Student: The target is an ester cyclase from Chloroflexota: MSSDVNAAVVRRYVEGIWNQGLFDIAGDLIAPDHVRHDPLLENDIVGIDAVLNQVSALRTALPDLHFEALIYPGEDEFVTRRWTMTGTHRGEWMGFAPTGTKIVNTGMALSRFEVGKIAEEWIQRDDIGLLRQLEERQGVS

The starting antibody Fv, with its heavy (HC) and light (LC) chains each numbered sequentially, is: VH: QVQLVQSGAEVKKPGASVKVSCKAFGYNFTKSAIHWVRQAPGQGLEWVGWIIIRVGYTRYAQKFQGRVTMTRDTSISTAYMELSRLRSDDTAVYYCARFPLGGSLRFPSWGQGTMVTVSS VL: DIQMTQSPSSVSASVGDRVTIACQASQYIDNYLNWYQQRPGKAPQLLIYKASTLHSGVPSRFSGSGSGTDFTLTINSLQPEDFATYYCQQSYRRPPTFGGGTKLEIK

Backbone model:
């Protein structure tokens, strides 16, 4: 049914777009008017190109970026996921010059679907845990 | 237009505390960081610490650890720096500066400064 | 902490001159260096970040160069509004640290 189909789309999104950088499949997975709500960013990410720019920026800061996700089909048009992100800090990020730190960060996302594509996402992640990992390499207590 | 407006000058005795405010206009206050930098009369600039507004995460320069507290009130878009056990060498202009949490650390927006004078 | 040394501490120049200000880090900082202008009685203003990138709205007569430990701010064709104190600041490691400043005066 649509819930299982939508979960499969989320799985392709995480693995194809975020983990592999396979941007050519984005139009199959993401709605053209997609909105991504990331509470750490100053503005919402609007449209396919903007989402791909965010993915590209993170993959540049963490060239070995990898998400491991557990995906939960929800009611109606919603899918949730719980993820663990790993990567090595090799580009500037959040005001930090490259630290070489191996990052492990966790979070969740809620995806809302329209016509079999991801139309809207809400992101929550452990920002404090991330900042602590980056600052430990700077020698700050 | 981004603007940071700080509280007025303060005159304090040694041993007292001071709390400087920094009210933000023209941007999404909760999605940025505020850094505090001071400048003693006739001297250069010295970083005091920072706060990430949304989560309240703080870090302070070692020399201020234990004497400085940085907070914010998101309902009025205002950041605060409180410095306790004041000494005469804490006399300085205290600036708040905005960091928009992207790329390399830099300060594109500054408050007008708050003069804190510590004298007996 | 990374120490930042500026030279000269002051310089006198005329409108239209080219002025060069040096900044040296006590250790390698790649290109993580910013430049600020501070007019008397005013807050600092960002001019350049990442050693050579001009901040939005800053006139093209300002330029920055350098990497590693040695950096230069150059002002071509000095204008009356350029008389101020200039500070470098490293953004490579925390705490961010500033140079002692270079005062640019009209003569």
């Amino acid at each position: 049914m649509s819930s299982d189909v939508n979960a499969a789309v989320v799985r392709r999104y995480v693995e194809g777009i975020w983990n592999q950088g396979l941007f050519d499949i984005a139009g199959d997975l993401i709605a053209p008017d997609h909105v991504r709500h990331d509470p750490l960013l100053e503005n919402d990410i609007v449209g396919i190109d903007a989402v791909l720019n965010q993915v590209s920026a993170l993959r540049t800061a963490l060239p070995d970026l990898h998400f491991e996700a557990l995906i939960y089909p929800g009611e109606d048009e919603f899918v949730t996921r719980r993820w663990t992100m790993t990567g090595t800090h090799r580009g500037e990020w959040m005001g930090f010059a490259p630290t070489g730190t191996k990052i492990v960060n966790t979070g969740m996302a809620l995806s809302r679907f329209e016509v079999g594509k991801i139309a809207e996402e809400w992101i929550q992640r452990d920002d404090i845990g991330l900042l602590r990992q980056l600052e430990e390499r700077q020698g700050v207590s | 237009q981004v603007q940071l407006v700080q509280s007025g000058a303060e005159v304090k005795k040694p041993g007292a505390s001071v709390k400087v405010s920094c009210k933000a206009f023209g941007y999404n206050f909760t999605k940025s960081a505020i850094h505090w930098v001071r400048q003693a009369p006739g001297q250069g600039l010295e970083w005091v610490g920072w706060i990430i507004i949304r989560v309240g995460y703080t870090r302070y320069a070692q020399k201020f650890q234990g004497r400085v507290t940085m907070t914010r009130d998101t309902s009025i878009s205002t950041a605060y720096m409180e410095l306790s056990r004041l000494r005469s060498d804490d006399t300085a202009v205290y600036y708040c500066a905005r960091f928009p949490l992207g790329g390399s650390l830099r300060f594109p927006s500054w408050g007008q400064g708050t003069m804190v004078t510590v004298s007996s | 902490d990374i120490q930042m040394t500026q030279s000269p501490s002051s310089v006198s120049a005329s409108v239209g001159d080219r002025v060069t200000i040096a900044c040296q880090a006590s250790q390698y900082i790649d290109n993580y260096l910013n430049w600020y202008q501070q007019r008397p009685g005013k807050a600092p203003q960002l001019l350049i970040y990442k050693a050579s990138t001009l901040h939005s709205g800053v006139p093209s007569r300002f330029s920055g160069s350098g990497s590693g430990t040695d950096f230069t701010l150059t002002i071509n064709s000095l204008q009356p509004e350029d008389f101020a104190t200039y500070y470098c600041q490293q953004s490579y490691r925390r705490p961010p640290t500033f140079g002692g400043g270079t005062k640019l005066e009209i003569k």

Tutor: All structures and binding effects here are computed estimates, untested by experiment.

Student: What does HC K31→R do?

Tutor: Predicted affinity increases, and this variant becomes the reference. In CDR-H1, lysine rests against target P39, L41 and E42 and hydrogen-bonds to the L41 backbone. Arginine keeps the packing and trades that bond for a salt bridge with target D44, probably helped by its longer reach.

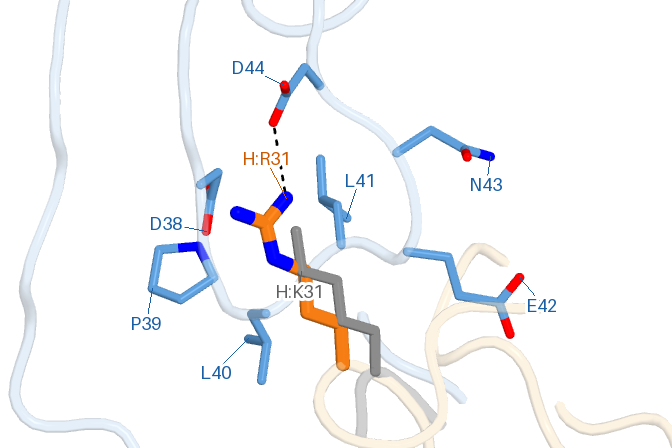
HC K31→R beside target residues D38 to D44, with the old side chain gray, the new one orange and the target blue. Dashes in these pictures mark polar contacts in a single prediction; the description keeps to bonds found in a majority of the models.

Student: What about HC S32→N together with HC P100→L?

Tutor: The pair ranks lower and is dropped. These CDR-H1 and CDR-H3 positions only graze target E42, before and after. Nearby, HC F99 loses target M94, the backbone hydrogen bond to target G95 passes from HC G103 to HC L101, and HC L105 gains packing. That suggests CDR-H3 rearranges, though neither edit can be blamed alone.

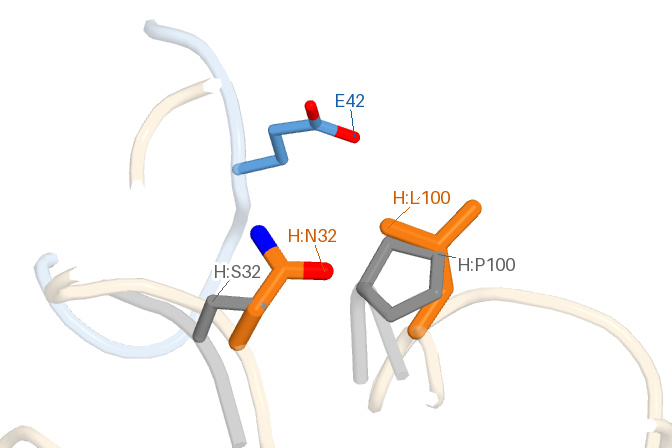
HC S32→N and HC P100→L with target E42.

Student: And HC I52→V?

Tutor: It is predicted to stabilize the complex and joins the reference. Either side chain in this CDR-H2 position touches target L131. With valine, HC W50 gains packing against target L131 and E135, while HC R59 loses its salt bridge to E135. Removing a methyl group may give the tryptophan room to settle.

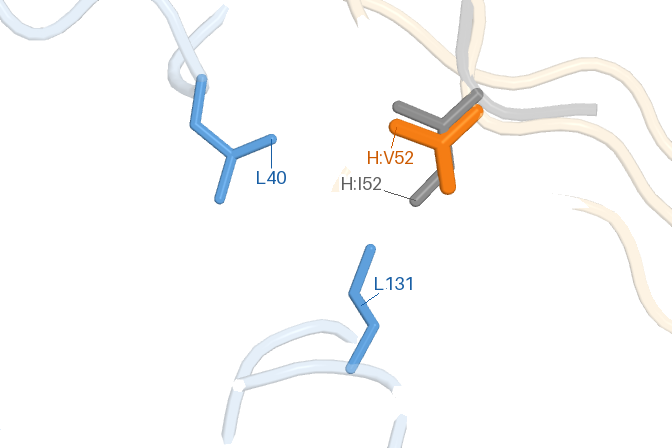
HC I52→V with target L40 and L131.

Student: How does HC Y57→T fare?

Tutor: Predicted affinity is far lower, so tyrosine stays. Its ring, also in CDR-H2, lies across the target's helical residues L131, R132 and E135, with a hydrogen bond to E135. Threonine merely brushes target I128 and seems too short to cover that surface.

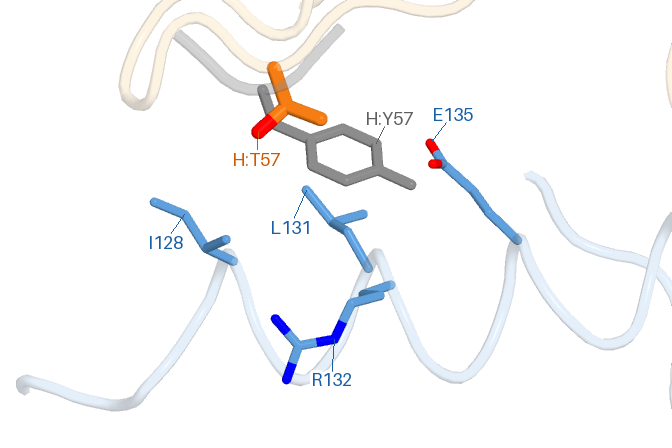
HC Y57→T with target I128, L131, R132 and E135.

Student: What happens with HC Y57→R?

Tutor: This variant ranks far lower and is set aside. Arginine still contacts target L131 and R132 and forms a salt bridge with E135, but it brings positive charge close to R132. HC W50 also loses packing. Repulsion and the missing ring plausibly outweigh the new charge pairing.

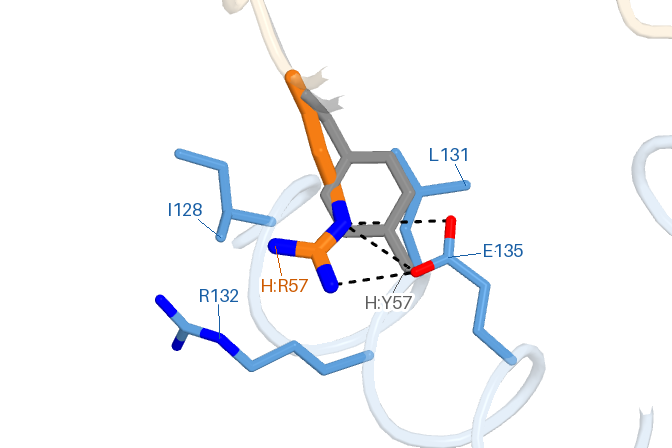
HC Y57→R with target I128, L131, R132 and E135.

Student: And HC Y57→L combined with LC Y92→M?

Tutor: Predicted affinity decreases sharply, and neither is kept. Leucine retains target L131 but gives up R132 and E135. In CDR-L3, methionine touches target A97 as tyrosine does, although LC Y32 and LC R93 lose hydrogen bonds to the target. Either edit could contribute.

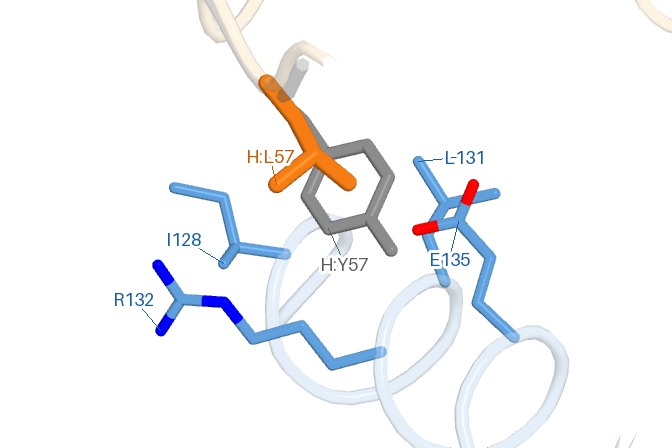
HC Y57→L with target I128, L131, R132 and E135.

Student: What does HC F99→M change?

Tutor: It is predicted to destabilize the complex, so phenylalanine remains. The CDR-H3 ring sits against target loop residues M94 and G95, which methionine hardly reaches. The salt bridge from HC R98 to target E42 also disappears. A rigid ring may support this region better than a flexible chain.

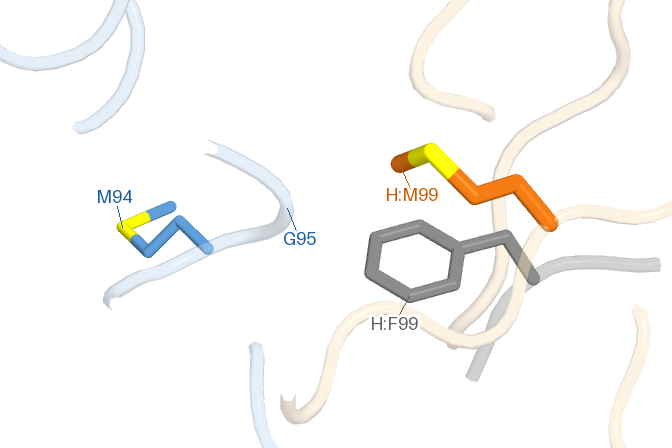
HC F99→M with target M94 and G95.

Student: How about HC G103→R?

Tutor: Predicted affinity is essentially unchanged, and the reference keeps glycine. Both residues make the same backbone hydrogen bond from CDR-H3 to target G95. That bond needs no side chain, which may explain the tolerance despite some shifts in neighboring contacts.

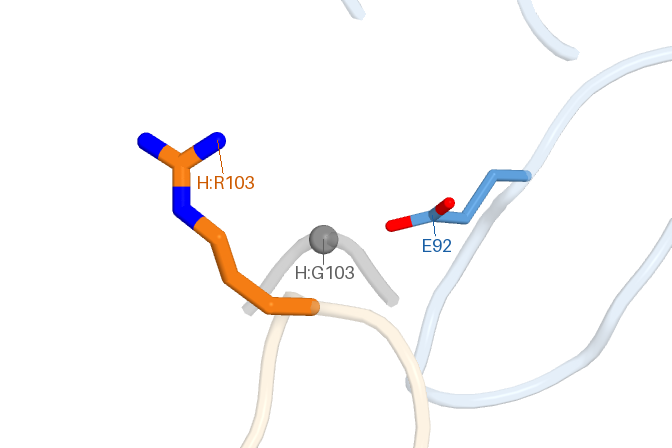
HC G103→R with target E92.

Student: And HC L101→F?

Tutor: It ranks about level with the reference and is not adopted. Leucine in CDR-H3 contacts target L40, and phenylalanine reaches M94 as well. The contacts do not explain why the added hydrophobic packing brings no gain.

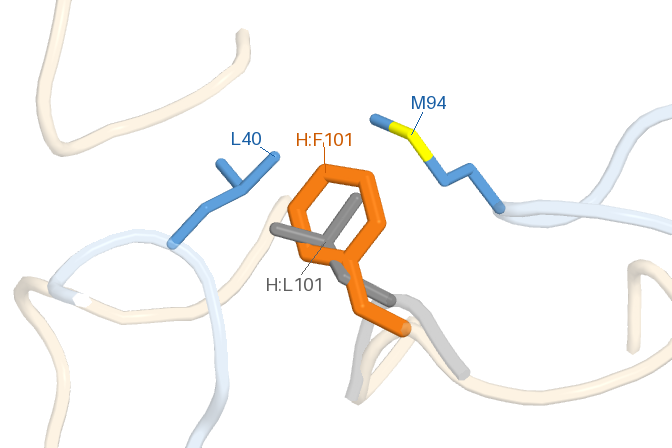
HC L101→F with target L40 and M94.

Student: What follows from LC R94→G?

Tutor: Predicted affinity is lower, so arginine stays. From CDR-L3 it lies against target F96 and Q138, hydrogen-bonds to the G95 backbone and forms a salt bridge with E135. Glycine preserves only the backbone bond to Q138, so the likely cost is losing a side chain that spans the target's loop and helix.

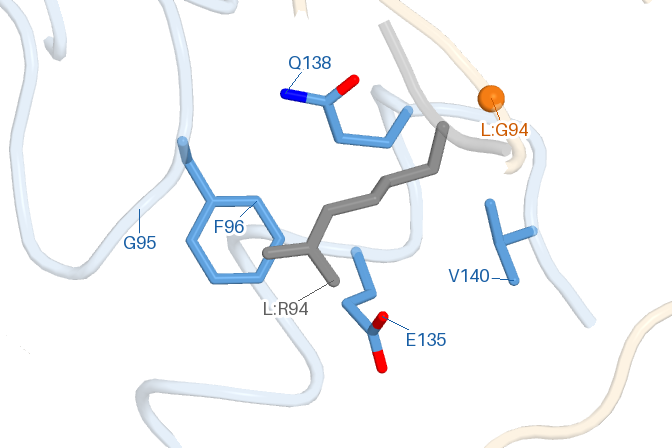
LC R94→G with target G95, F96, E135, Q138 and V140.

Student: What about HC S32→K with HC Y57→H?

Tutor: The variant ranks far lower, and both edits are discarded. Lysine gains a salt bridge to target E42, but HC R98 loses its own, so one partner may simply replace another. Histidine keeps target L131 and the E135 hydrogen bond but loses R132, and LC R94 loses its bridge to E135. The edits' separate effects are unresolved.

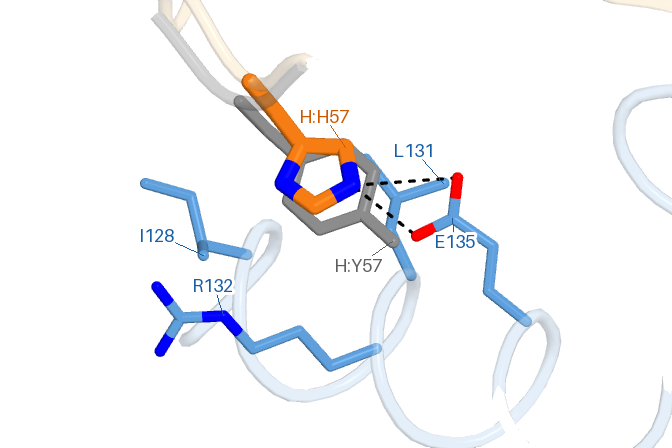
HC Y57→H with target I128, L131, R132 and E135.

Student: And HC N28→D with HC R54→L?

Tutor: Predicted affinity is higher, and both enter the reference. In CDR-H1, asparagine skims target E42, whereas aspartate has no lasting contact. In CDR-H2, leucine gives up arginine's salt bridge to target D127 and hydrogen bond to Q124, keeps P39 and adds L40. A nonpolar side chain may suit that hydrophobic patch, but the gain can only be assigned to the pair.

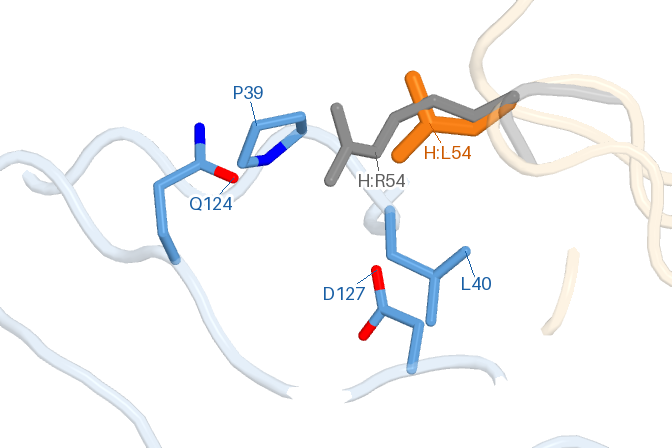
HC R54→L with target P39, L40, Q124 and D127.

Student: What does HC R31→K do in this reference?

Tutor: Predicted affinity decreases, so arginine is retained. Lysine preserves the packing and the hydrogen bond to the target L41 backbone, even adding one to P39, but lacks the D44 salt bridge. This agrees with the earlier comparison and suggests that the bridge matters.

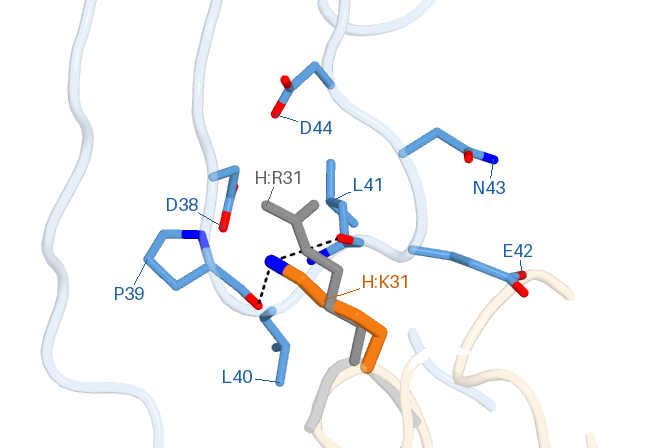
HC R31→K with target residues D38 to D44.

Student: How does HC S104→D compare?

Tutor: It ranks lower and is left out. Serine in CDR-H3 makes only glancing contact with target E92 and G95, while aspartate puts a negative charge beside E92. Repulsion may shift the loop, since HC F99 loses target M94 and the G95 backbone bond moves from HC G103 to HC L101.

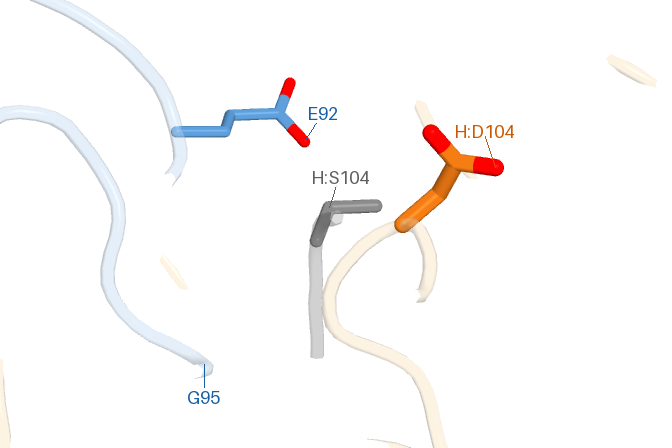
HC S104→D with target E92 and G95.

Student: And HC R31→M?

Tutor: It is predicted to destabilize the complex greatly, so the reference stands. Methionine still meets target L41 and E42 but loses P39, the L41 backbone bond and the D44 salt bridge. HC W50 and HC V55 lose contacts too. This acidic target loop appears to favor a positive hydrogen-bond donor over length alone.

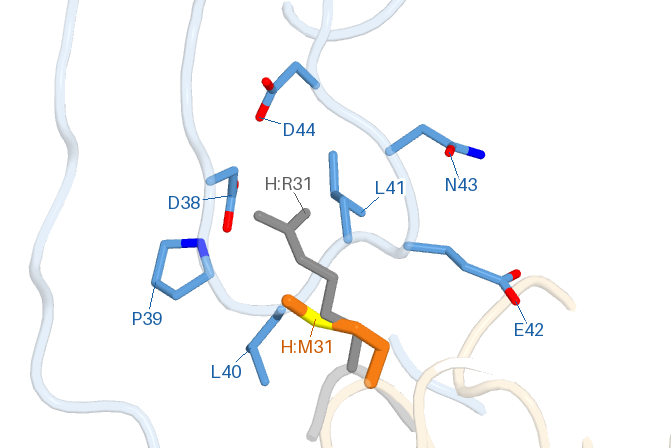
HC R31→M with target residues D38 to D44.

Student: What about HC V52→I with HC Y57→E?

Tutor: Predicted affinity is far lower, and neither edit is carried forward. Isoleucine still touches target L131. Glutamate forms a salt bridge with target R132 but loses tyrosine's broad packing and its E135 hydrogen bond, and HC W50 also loses E135. Earlier single edits suggest that both changes may hurt.

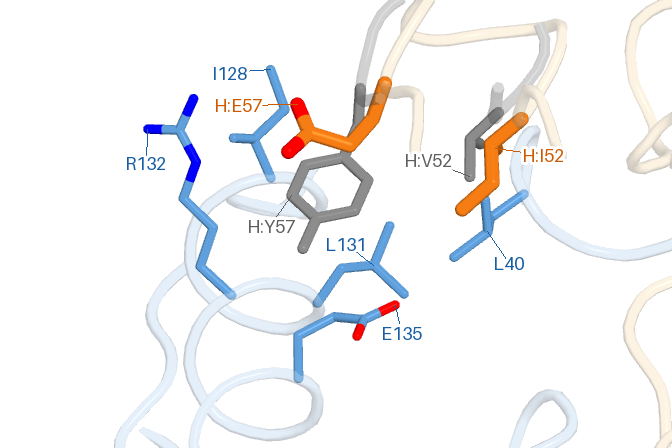
HC Y57→E and HC V52→I with target L40, I128, L131, R132 and E135.

Student: Which design ranks highest overall?

Tutor: The one carrying HC N28→D, K31→R, I52→V and R54→L. It ranks far higher than the start, and its interface is modeled with confidence: VH: QVQLVQSGAEVKKPGASVKVSCKAFGYDFTRSAIHWVRQAPGQGLEWVGWIVILVGYTRYAQKFQGRVTMTRDTSISTAYMELSRLRSDDTAVYYCARFPLGGSLRFPSWGQGTMVTVSS VL: DIQMTQSPSSVSASVGDRVTIACQASQYIDNYLNWYQQRPGKAPQLLIYKASTLHSGVPSRFSGSGSGTDFTLTINSLQPEDFATYYCQQSYRRPPTFGGGTKLEIK

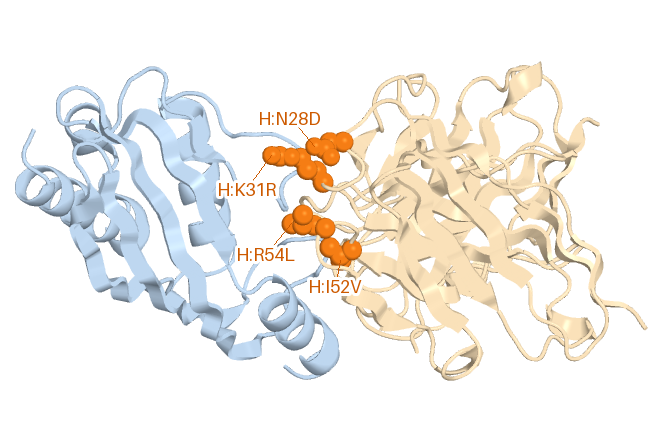
The whole final complex, with the target pale blue, the binder pale orange and side chains that differ from the start as orange spheres.

Student: So what does this target want from a binder?

Tutor: Along the target's helical surface from I128 to E135, the predictions favor tyrosine at HC 57, combining broad packing with a hydrogen bond. Every variant replacing it ranks far lower. Nearby, they prefer a compact valine at HC 52.

At the target's P39 to D44 loop, they favor arginine at HC 31, which packs and reaches D44. Leucine at HC 54 also fits, though its support comes only alongside HC D28.

At the target's E92 to P98 loop, they favor the ring of HC F99 and the long, positive LC R94, which also reaches target E135. LC Y32 and LC K50 contact target E92 but are never varied. HC 101 tolerates phenylalanine and HC 103 arginine, without benefit.

The predictions argue against negative charge beside target E92, positive charge beside target R132, and giving up broad aromatic packing for a salt bridge.